# Fitting a minibinder to the helical face of a STAS domain

The surface this binder covers is a mostly helical face of a STAS domain-containing protein from Bacillales. Leucine, isoleucine, methionine and valine side chains lie there beside a tyrosine, among polar neighbours such as glutamine and serine.

Target sequence: MSSLLTYVLELDQANQQIQNLSAPIVPITKGLAILPIIGDITGTRAQTIIHIALSYSQEMSLTHLVIDLSGILKIDNTISGYLLSMVNMLRLVGVEPILTGFRPDMAIKAHEINIDLGDVKIYSNVREALSRIGLAST

Starting binder, 65 residues: SKEELAEKIADLVLALNPKNPPKRRKEVKKLVKSASTGEHRELLQYLAQFLKKQIIKKKYFSKFQ

In silico complex, binder last:
């Protein structure tokens, strides 16, 4: 009795933590997932998101991670720095990051504060990103 | 120091994937150089620990295949 009940309780606690402190990662197909980033991003939440992205990407053997920014209210130096760190760290562990939902006002702001995302692929929305990655070839 | 951290992380990255060492070391140096706050340095330390775990996992898995 006890080990199954303990396992279920720990899963429930982990699920509550994920929903309260991070954006859930949504698996799409083998090697591909979406990380929606929603709302205001604080330093602690950004670090948690990066920890989850790295851990999940290796556990699930991702080759691509779509980072959807459509839910972010604004971009500033803090968010930009964490975004750049996440992109670079994912590349170092062999995961290609792809940005979606990067609005024109965000692009103007990123330029004003000199954020260099390099050659990261950016698409209008998740649907376009999935099309370009070749989702049908699972 | 930043230089020591960059060398540590680069060594760990190359331990997992030994391809193109000069390119990887350059990429890691760029990442570490851009870390301007204590929070970003904490992320780099996390990356180092994360890479150590992946190295151990890879060695353990290969022994039991």
């Amino acid at each position: 009795m006890s080990s199954l009940l303990t396992y279920v309780l720990e899963l429930d606690q982990a699920n509550q933590q994920i929903q309260n402190l991070s954006a859930p990662i949504v698996p799409i197909t083998k090697g591909l997932a979406i990380l929606p980033i929603i709302g205001d991003i604080t330093g602690t939440r950004a670090q948690t998101i990066i920890h989850i992205a790295l851990s999940y990407s290796q556990e699930m053997s991702l080759t691509h991670l779509v980072i959807d920014l459509s839910g972010i209210l604004k971009i500033d130096n803090t968010i930009s720095g964490y975004l750049l760190s996440m992109v670079n760290m994912l590349r170092l562990v062999g995961v290609e990051p792809i940005l979606t939902g990067f609005r024109p006002d965000m692009a103007i702001k990123a330029h004003e504060i000199n954020i260099d995302l390099g050659d990261v692929k950016i698409y209008s929305n998740v649907r376009e990103a999935l099309s370009r990655i070749g989702l049908a070839s699972t | 120091s930043k230089e020591e951290l960059a060398e540590k992380i680069a060594d760990l990255v190359l331990a997992l994937n030994p391809k193109n060492p000069p390119k990887r070391r350059k990429e890691v140096k760029k990442l570490v150089k851009s870390a301007s706050t204590g929070e970003h340095r904490e992320l780099l330390q996390y990356l180092a620990q994360f890479l150590k775990k992946q190295i151990i996992k890879k060695k353990y898995f290969s022994k039991f295949q």

All structures and binding effects described here are computed, and none has been measured.

The binder's third helix runs across target Tyr82, Ile50, Leu54 and Gln58, while its first two helices meet target Leu92. Each round alters the working design, meaning the best binder so far.

## Round 1: histidine 40 to glutamate, tyrosine 46 to asparagine

Binder His40 rests on target Gly81 and Tyr82, and binder Tyr46 on target His51 and Leu54. Replacing both is predicted to diminish binding sharply. No reliable complex emerges, perhaps because small or charged polar groups cannot cover the surface that the two rings do.

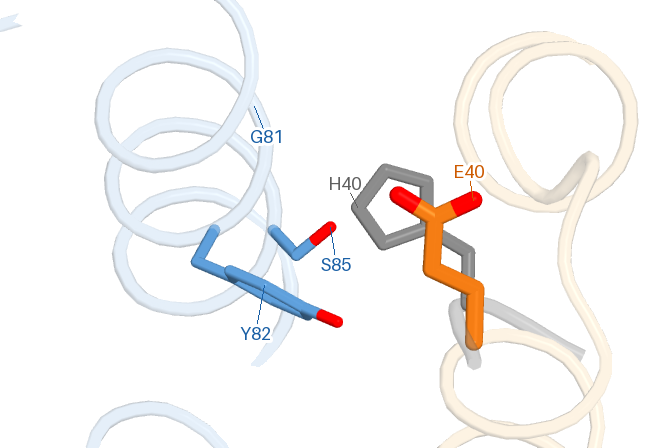
Histidine 40 to glutamate, with the old side chain gray, the new one orange, and target Gly81, Tyr82 and Ser85 blue. Each close-up shows one of several predicted models, with close polar atoms joined by dashes; the discussion ignores those that don't recur across predictions.

## Round 2: leucine 44 to asparagine, phenylalanine 50 to leucine, lysine 57 to phenylalanine

Binder Phe50 lies across target Leu54, Ser55 and Gln58, whereas Leu44 and Lys57 only graze target Met89 and Glu59, respectively. Predicted binding is greatly diminished, and the starting design stays. The variant cannot be placed with confidence, so its contacts offer no explanation.

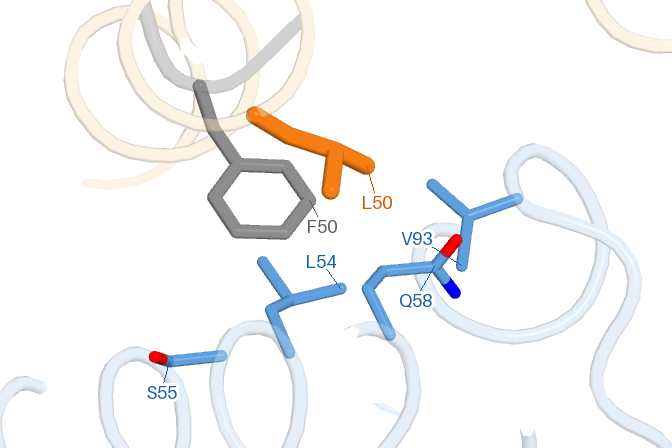
Phenylalanine 50 to leucine, overlaid on the earlier complex beside target Leu54, Ser55 and Gln58.

## Round 3: tyrosine 46 to methionine, leucine 47 to phenylalanine, phenylalanine 50 to leucine

Binder Leu47 touches target Met89, while Tyr46 covers target His51 and Leu54, and Phe50 spans target Leu54, Ser55 and Gln58. This combination is predicted to boost binding and becomes the working design.

Binder Phe47 now bridges target Leu54, Met89, Leu92 and Val93, and binder Leu43 trades target Gln47 for Met89. Met46 keeps only target His51, and Leu50 only target Leu54. The new ring plausibly fills the hydrophobic patch well enough to outweigh those losses, although it is not tested alone.

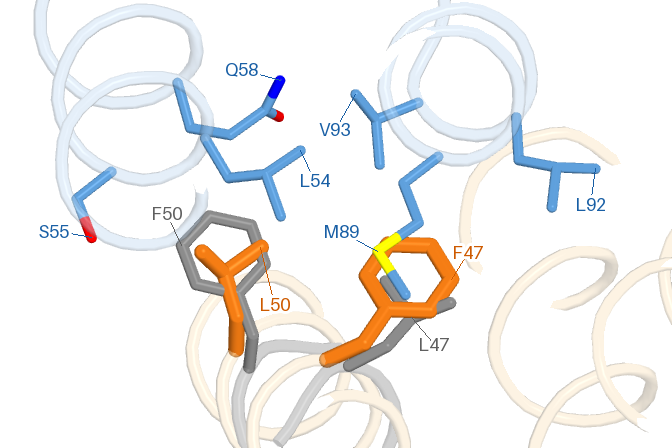
Leucine 47 to phenylalanine and phenylalanine 50 to leucine, with target Leu54, Gln58, Met89, Leu92 and Val93.

## Round 4: glutamate 39 to isoleucine, phenylalanine 47 to methionine

Binder Glu39 hydrogen-bonds to target Tyr82, and Phe47 occupies the hydrophobic patch. The pair of changes is predicted to diminish binding. The binder shifts, with Ile39 against target Tyr82, Ser85 and Met89, while Met47 keeps target Met89 and Leu92 but misses Leu54 and Val93. A flexible chain may span the patch less well than a ring.

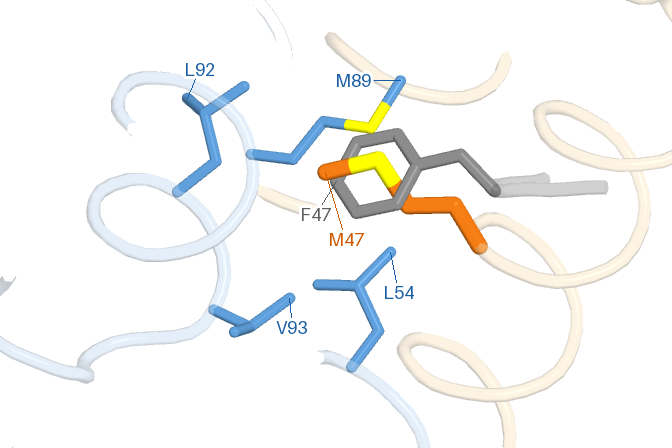
Phenylalanine 47 to methionine, facing target Leu54, Met89, Leu92 and Val93.

## Round 5: valine 13 to phenylalanine, histidine 40 to tryptophan, phenylalanine 47 to methionine

Binder Val13 meets target Leu92, His40 meets target Tyr82, and Phe47 reaches across the patch. Together the changes are expected to diminish binding severely, and they yield no dependable pose. Added bulk at two sites may compound the loss of the central ring.

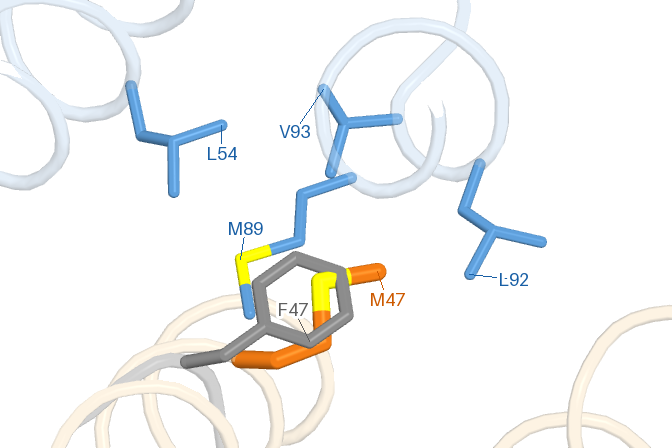
Phenylalanine 47 to methionine, among target Leu54, Met89, Leu92 and Val93.

## Round 6: leucine 31 to histidine, phenylalanine 47 to valine

Binder Leu31 sits against target Ser85 and Met89, next to the patch under Phe47. Modelled binding is diminished. In a shifted pose, His31 hydrogen-bonds to target Asn88 and touches Leu92. Val47 keeps all the ring's partners, but binder Val13, Leu43 and Gln54 lose target Leu92, Tyr82 and Gln58, respectively. Seating the shorter side chain may cost contacts elsewhere.

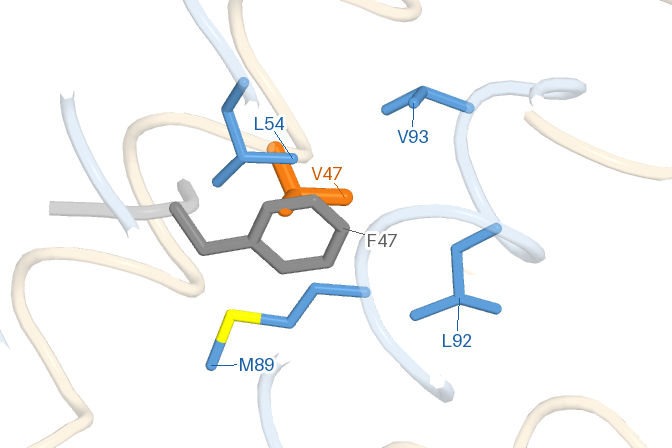
Phenylalanine 47 to valine, with target Leu54, Met89, Leu92 and Val93.

## Round 7: histidine 40 to valine, glutamine 54 to glutamate

At opposite ends of the interface, binder His40 leans on target Tyr82 and binder Gln54 on target Gln58. These changes are predicted to diminish binding greatly, leaving no convincing complex. Removing the ring could be responsible, as could placing a negative charge near target Glu59.

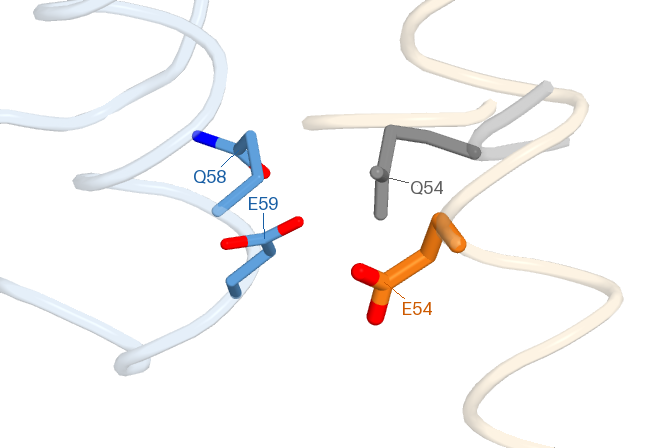
Glutamine 54 to glutamate, near target Gln58 and Glu59.

## Round 8: arginine 24 to glutamate, valine 28 to leucine

Target Leu92 is in firm contact with binder Val28 and is only brushed by binder Arg24. The prediction is diminished binding. Glu24 finds no lasting partner, Leu28 merely skims target Leu92, and binder Glu39 loses its hydrogen bond to target Tyr82. The longer leucine apparently fits no better here.

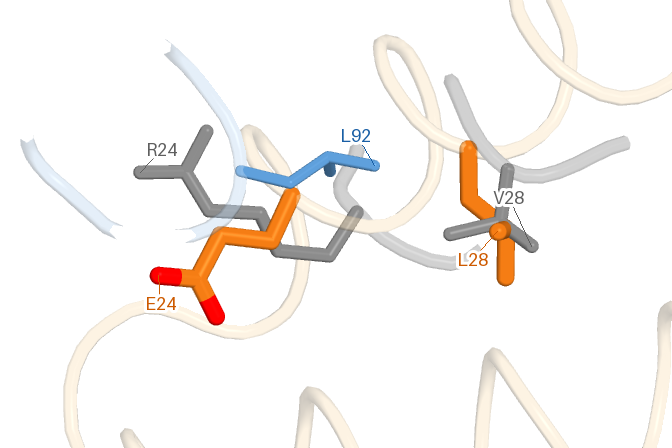
Valine 28 to leucine and arginine 24 to glutamate, around target Leu92.

## Round 9: leucine 31 to tyrosine, glutamate 39 to serine, leucine 43 to phenylalanine

Binder Leu31 covers target Ser85 and Met89, Glu39 bonds to target Tyr82, and Leu43 nestles among target Ile50, Tyr82 and Met89. Computed binding is much diminished, and the binder's position is uncertain. Two new rings near target Met89 may crowd the interface.

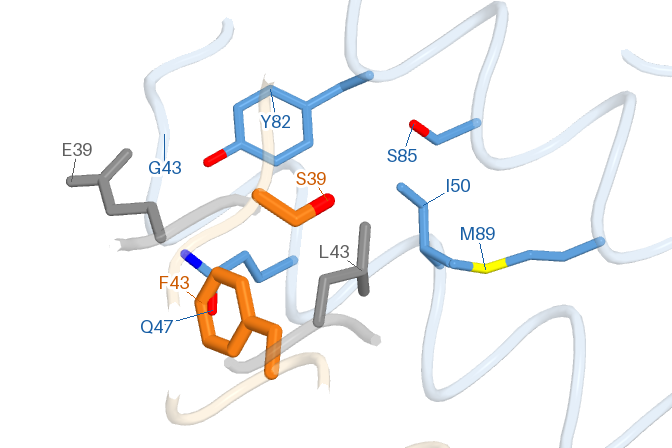
Leucine 43 to phenylalanine and glutamate 39 to serine, overlaid on the earlier complex with target Gln47, Ile50, Tyr82 and Met89.

## Round 10: glutamate 39 to lysine, leucine 43 to methionine, leucine 50 to arginine

Binder Glu39 and Leu43 share target Tyr82, and binder Leu50 rests on target Leu54. The set is predicted to diminish binding steeply. Lys39 lacks the hydrogen bond, Met43 keeps target Ile50 and Tyr82 but loses Met89, and Arg50 lies along target Leu54 and Ser55. Holding a charge beside that leucine is probably costly.

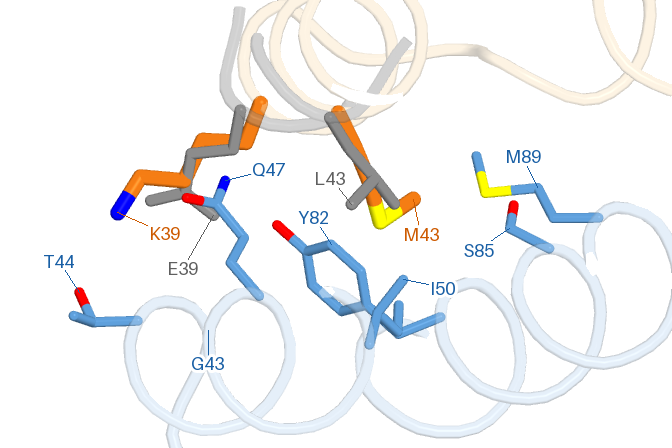
Leucine 43 to methionine and glutamate 39 to lysine, with target Gln47, Ile50, Tyr82 and Met89.

## Round 11: valine 13 to phenylalanine, glutamate 39 to alanine, leucine 50 to lysine

Binder Val13, Glu39 and Leu50 engage target Leu92, Tyr82 and Leu54, respectively. Predicted binding is heavily diminished, with no trustworthy pose. Bulk at binder position 13 and charge at 50 are again suspects, along with removal of the hydrogen-bonding carboxylate.

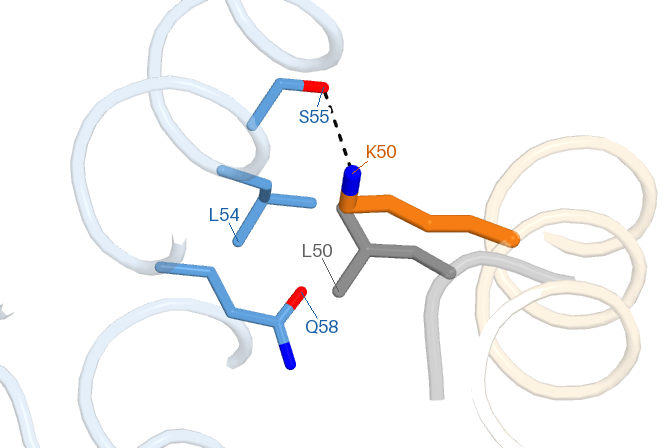
Leucine 50 to lysine, beside target Leu54, Ser55 and Gln58.

## Round 12: valine 13 to alanine, leucine 31 to methionine, leucine 50 to phenylalanine

Binder Val13 touches target Leu92, Leu31 touches target Ser85 and Met89, and Leu50 touches target Leu54. The changes are predicted to boost binding, and all three are carried forward.

Ala13 still reaches target Leu92, Met31 adds target Asn88, and the restored Phe50 regains target Ser55 and Gln58. Binder Asn20 bonds to the backbone of target Leu92, and binder Arg24 settles on that leucine, close to target Arg91. Broader packing seems to outweigh the loss of binder Glu39's bond to target Tyr82 and binder Lys57's salt bridge to target Glu59.

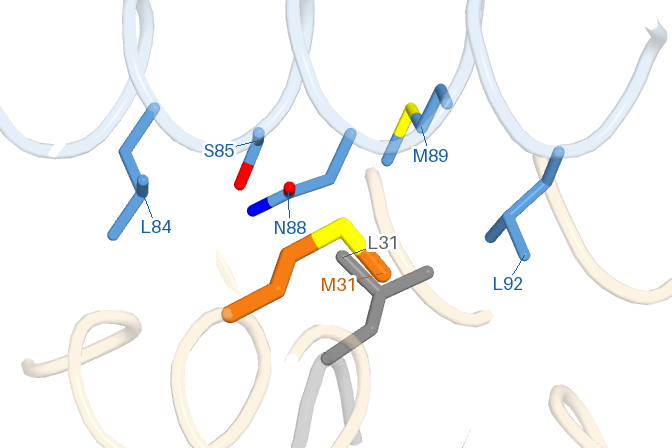
Leucine 31 to methionine, with target Ser85, Asn88 and Met89.

## Round 13: glutamate 27 to serine, leucine 43 to phenylalanine, phenylalanine 50 to glutamate

Binder Glu27 grazes target Asn88; Leu43 contacts target Gln47, Ile50, Tyr82 and Met89; and Phe50 covers target Leu54, Ser55 and Gln58. Replacing them is expected to diminish binding greatly.

Ser27 has no stable partner, but Phe43 adds target Ala46 and Ser85. Glu50 hydrogen-bonds to target His51 while giving up Ser55 and Gln58, and binder Phe47 loses target Val93. The new contacts probably cannot repay swapping a ring for a charge against target Leu54.

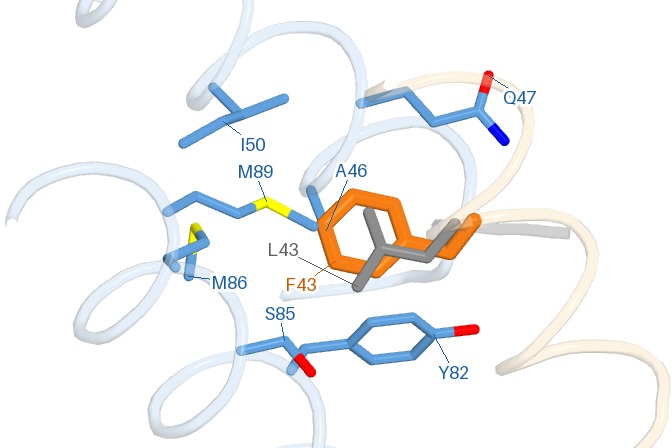
Leucine 43 to phenylalanine, with the old binder overlaid on the new complex, among target Gln47, Ile50, Tyr82 and Met89.

## Round 14: arginine 24 to lysine, glycine 38 to proline

Binder Arg24 lies on target Leu92 near the like-charged target Arg91, while Gly38 makes no steady contact. This pair is predicted to boost binding and joins the working design.

Lys24 keeps target Leu92 without the close approach to Arg91, though binder Asn20 loses its hydrogen bond. Pro38 stays off the target. Reduced repulsion may help, and so may a proline stiffening the start of the third helix; the two effects cannot be separated.

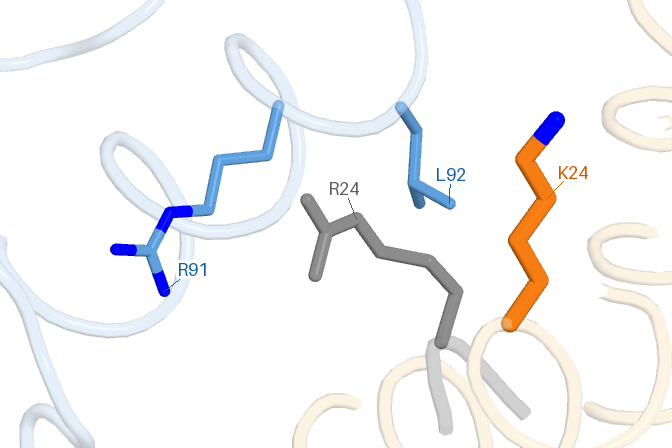
Arginine 24 to lysine, beside target Arg91 and Leu92.

## Round 15: phenylalanine 47 to methionine, phenylalanine 50 to leucine, leucine 51 to phenylalanine

Binder Phe47 and Phe50 both press on target Leu54, while Leu51 just reaches target Val93. Modelled binding is drastically diminished, and no pose is reliable. A ring at binder position 51 seems unable to replace the two removed.

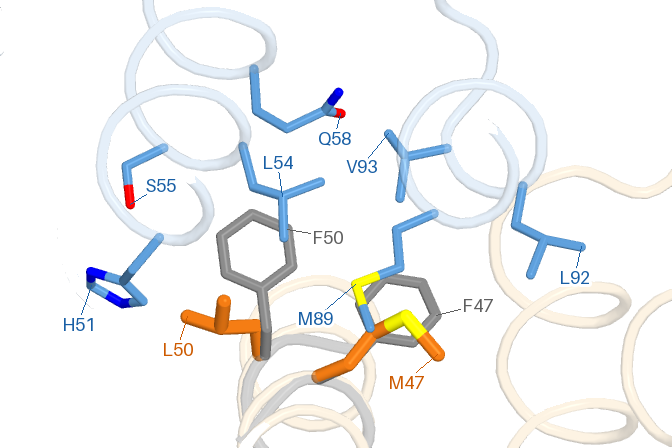
Phenylalanine 47 to methionine and phenylalanine 50 to leucine, overlaid on the earlier complex with target Leu54, Gln58, Met89 and Val93.

## Round 16: glutamate 39 to histidine, leucine 43 to methionine, phenylalanine 50 to leucine

Binder Glu39 now has a backbone hydrogen bond with target Gln47, Leu43 stretches from that glutamine to target Met89, and Phe50 covers target Leu54, Ser55 and Gln58. The trio is predicted to diminish binding strongly. His39 touches target Gly43 instead, Met43 again misses target Met89, and Leu50 keeps only target Leu54. Binder Glu42 also loses its bond to target Gln47, so several losses probably add up.

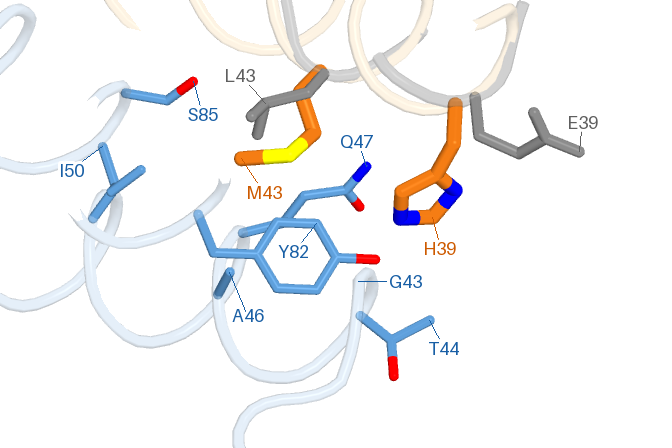
Leucine 43 to methionine and glutamate 39 to histidine, with the old binder overlaid on the new complex near target Gly43, Gln47, Ile50 and Tyr82.

## Round 17: lysine 24 to leucine, leucine 44 to proline, phenylalanine 50 to valine

Binder Lys24 rests on target Leu92, Leu44 brushes target Ser85 and Met89, and Phe50 spans target Leu54, Ser55 and Gln58. Greatly diminished binding is predicted. Leu24 retains its contact and Pro44 grazes target Met89, but Val50 hardly reaches the surface, and binder Met31 and His40 both lose target Ser85. Proline within the helix may distort it, while valine looks too short.

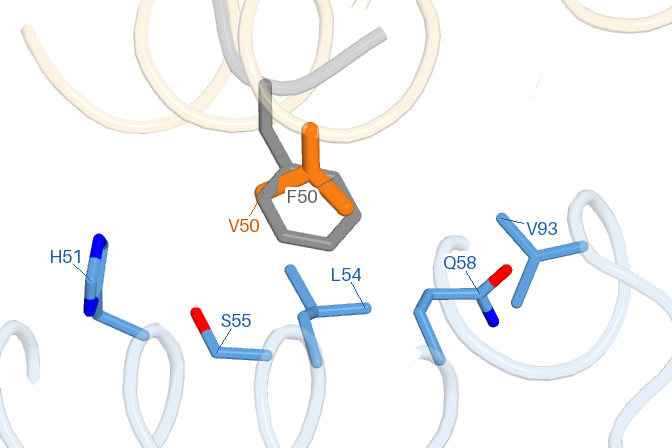
Phenylalanine 50 to valine, with target Leu54, Ser55 and Gln58.

## Round 18: proline 21 to alanine, glutamate 27 to isoleucine, valine 28 to alanine

Binder Pro21 has no regular partner, Glu27 skims target Asn88, and Val28 touches target Leu92. Predicted binding is essentially unchanged, so the working design stays. Ile27 gains target Asn88, Arg91 and Leu92, while neither alanine holds a contact and binder Lys23 approaches the like-charged target Arg91. Gains and losses plausibly cancel.

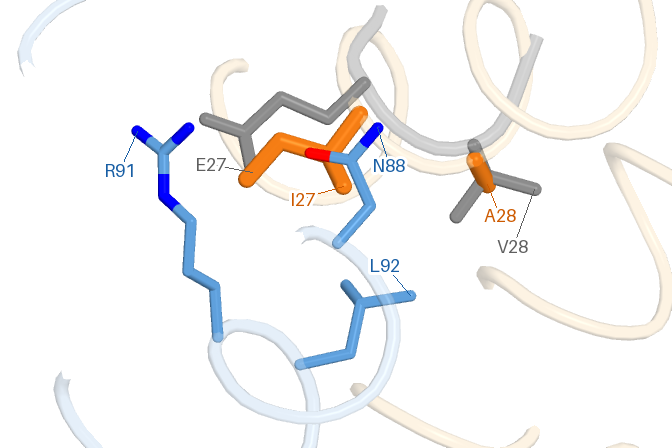
Glutamate 27 to isoleucine and valine 28 to alanine, with target Asn88, Arg91 and Leu92.

## Round 19: histidine 40 to valine, glutamine 65 to asparagine

Binder His40 lies against target Gly81 and Tyr82 and hydrogen-bonds to Ser85, while the binder's terminal Gln65 has no steady partner. The changes are predicted to diminish binding. Val40 only grazes target Tyr82 and Ser85, and Asn65 remains free. Losing histidine is the likelier cause, since valine offers neither a flat ring nor a side-chain hydrogen bond.

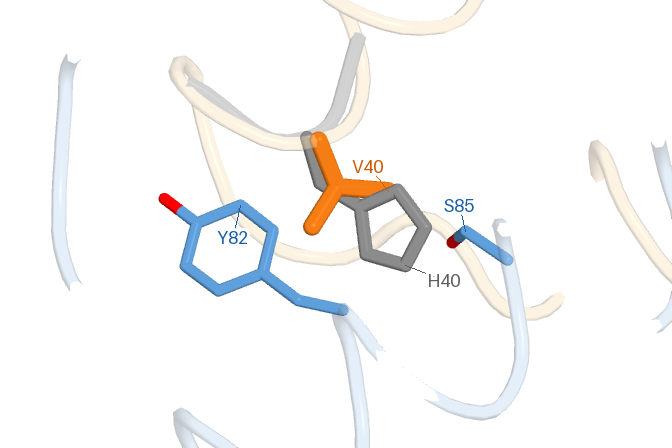
Histidine 40 to valine, with the old binder overlaid on the new complex beside target Tyr82 and Ser85.

## The resulting design

The best design overall comes from round 14: SKEELAEKIADLALALNPKNPPKKRKEVKKMVKSASTPEHRELLQMFAQFLKKQIIKKKYFSKFQ

It carries valine 13 to alanine, arginine 24 to lysine, leucine 31 to methionine, glycine 38 to proline, tyrosine 46 to methionine and leucine 47 to phenylalanine. Together these are predicted to boost binding greatly over the start, with a confidently modelled interface.

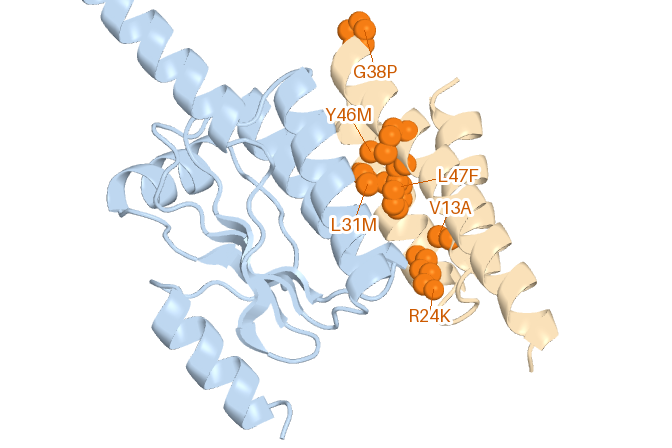
The whole final complex, with the target pale blue, the binder pale orange and side chains that differ from the start as orange spheres.

## What this target wants

The predictions favor a hydrophobic core on the binder's third helix: Phe47 across target Leu54, Met89, Leu92 and Val93; Phe50 over target Leu54, Ser55 and Gln58; and Leu43 among target Ile50, Tyr82 and Met89. Alongside, binder Met31 suits target Ser85, Asn88 and Met89, while compact side chains at binder positions 13 and 28 flank target Leu92.

At the rim they favor polar partners, especially binder His40, which combines ring packing with a bond to target Ser85. Binder Glu39 and Glu42 bond to target Gln47, and binder Lys30 pairs with target Asp116.

Because the changes come in groups, individual preferences remain inferences. The predictions argue against a charge at binder position 50, losing the ring at 47, replacing His40 or Leu43, a bulky ring at 13, and proline in the middle of the contact helix.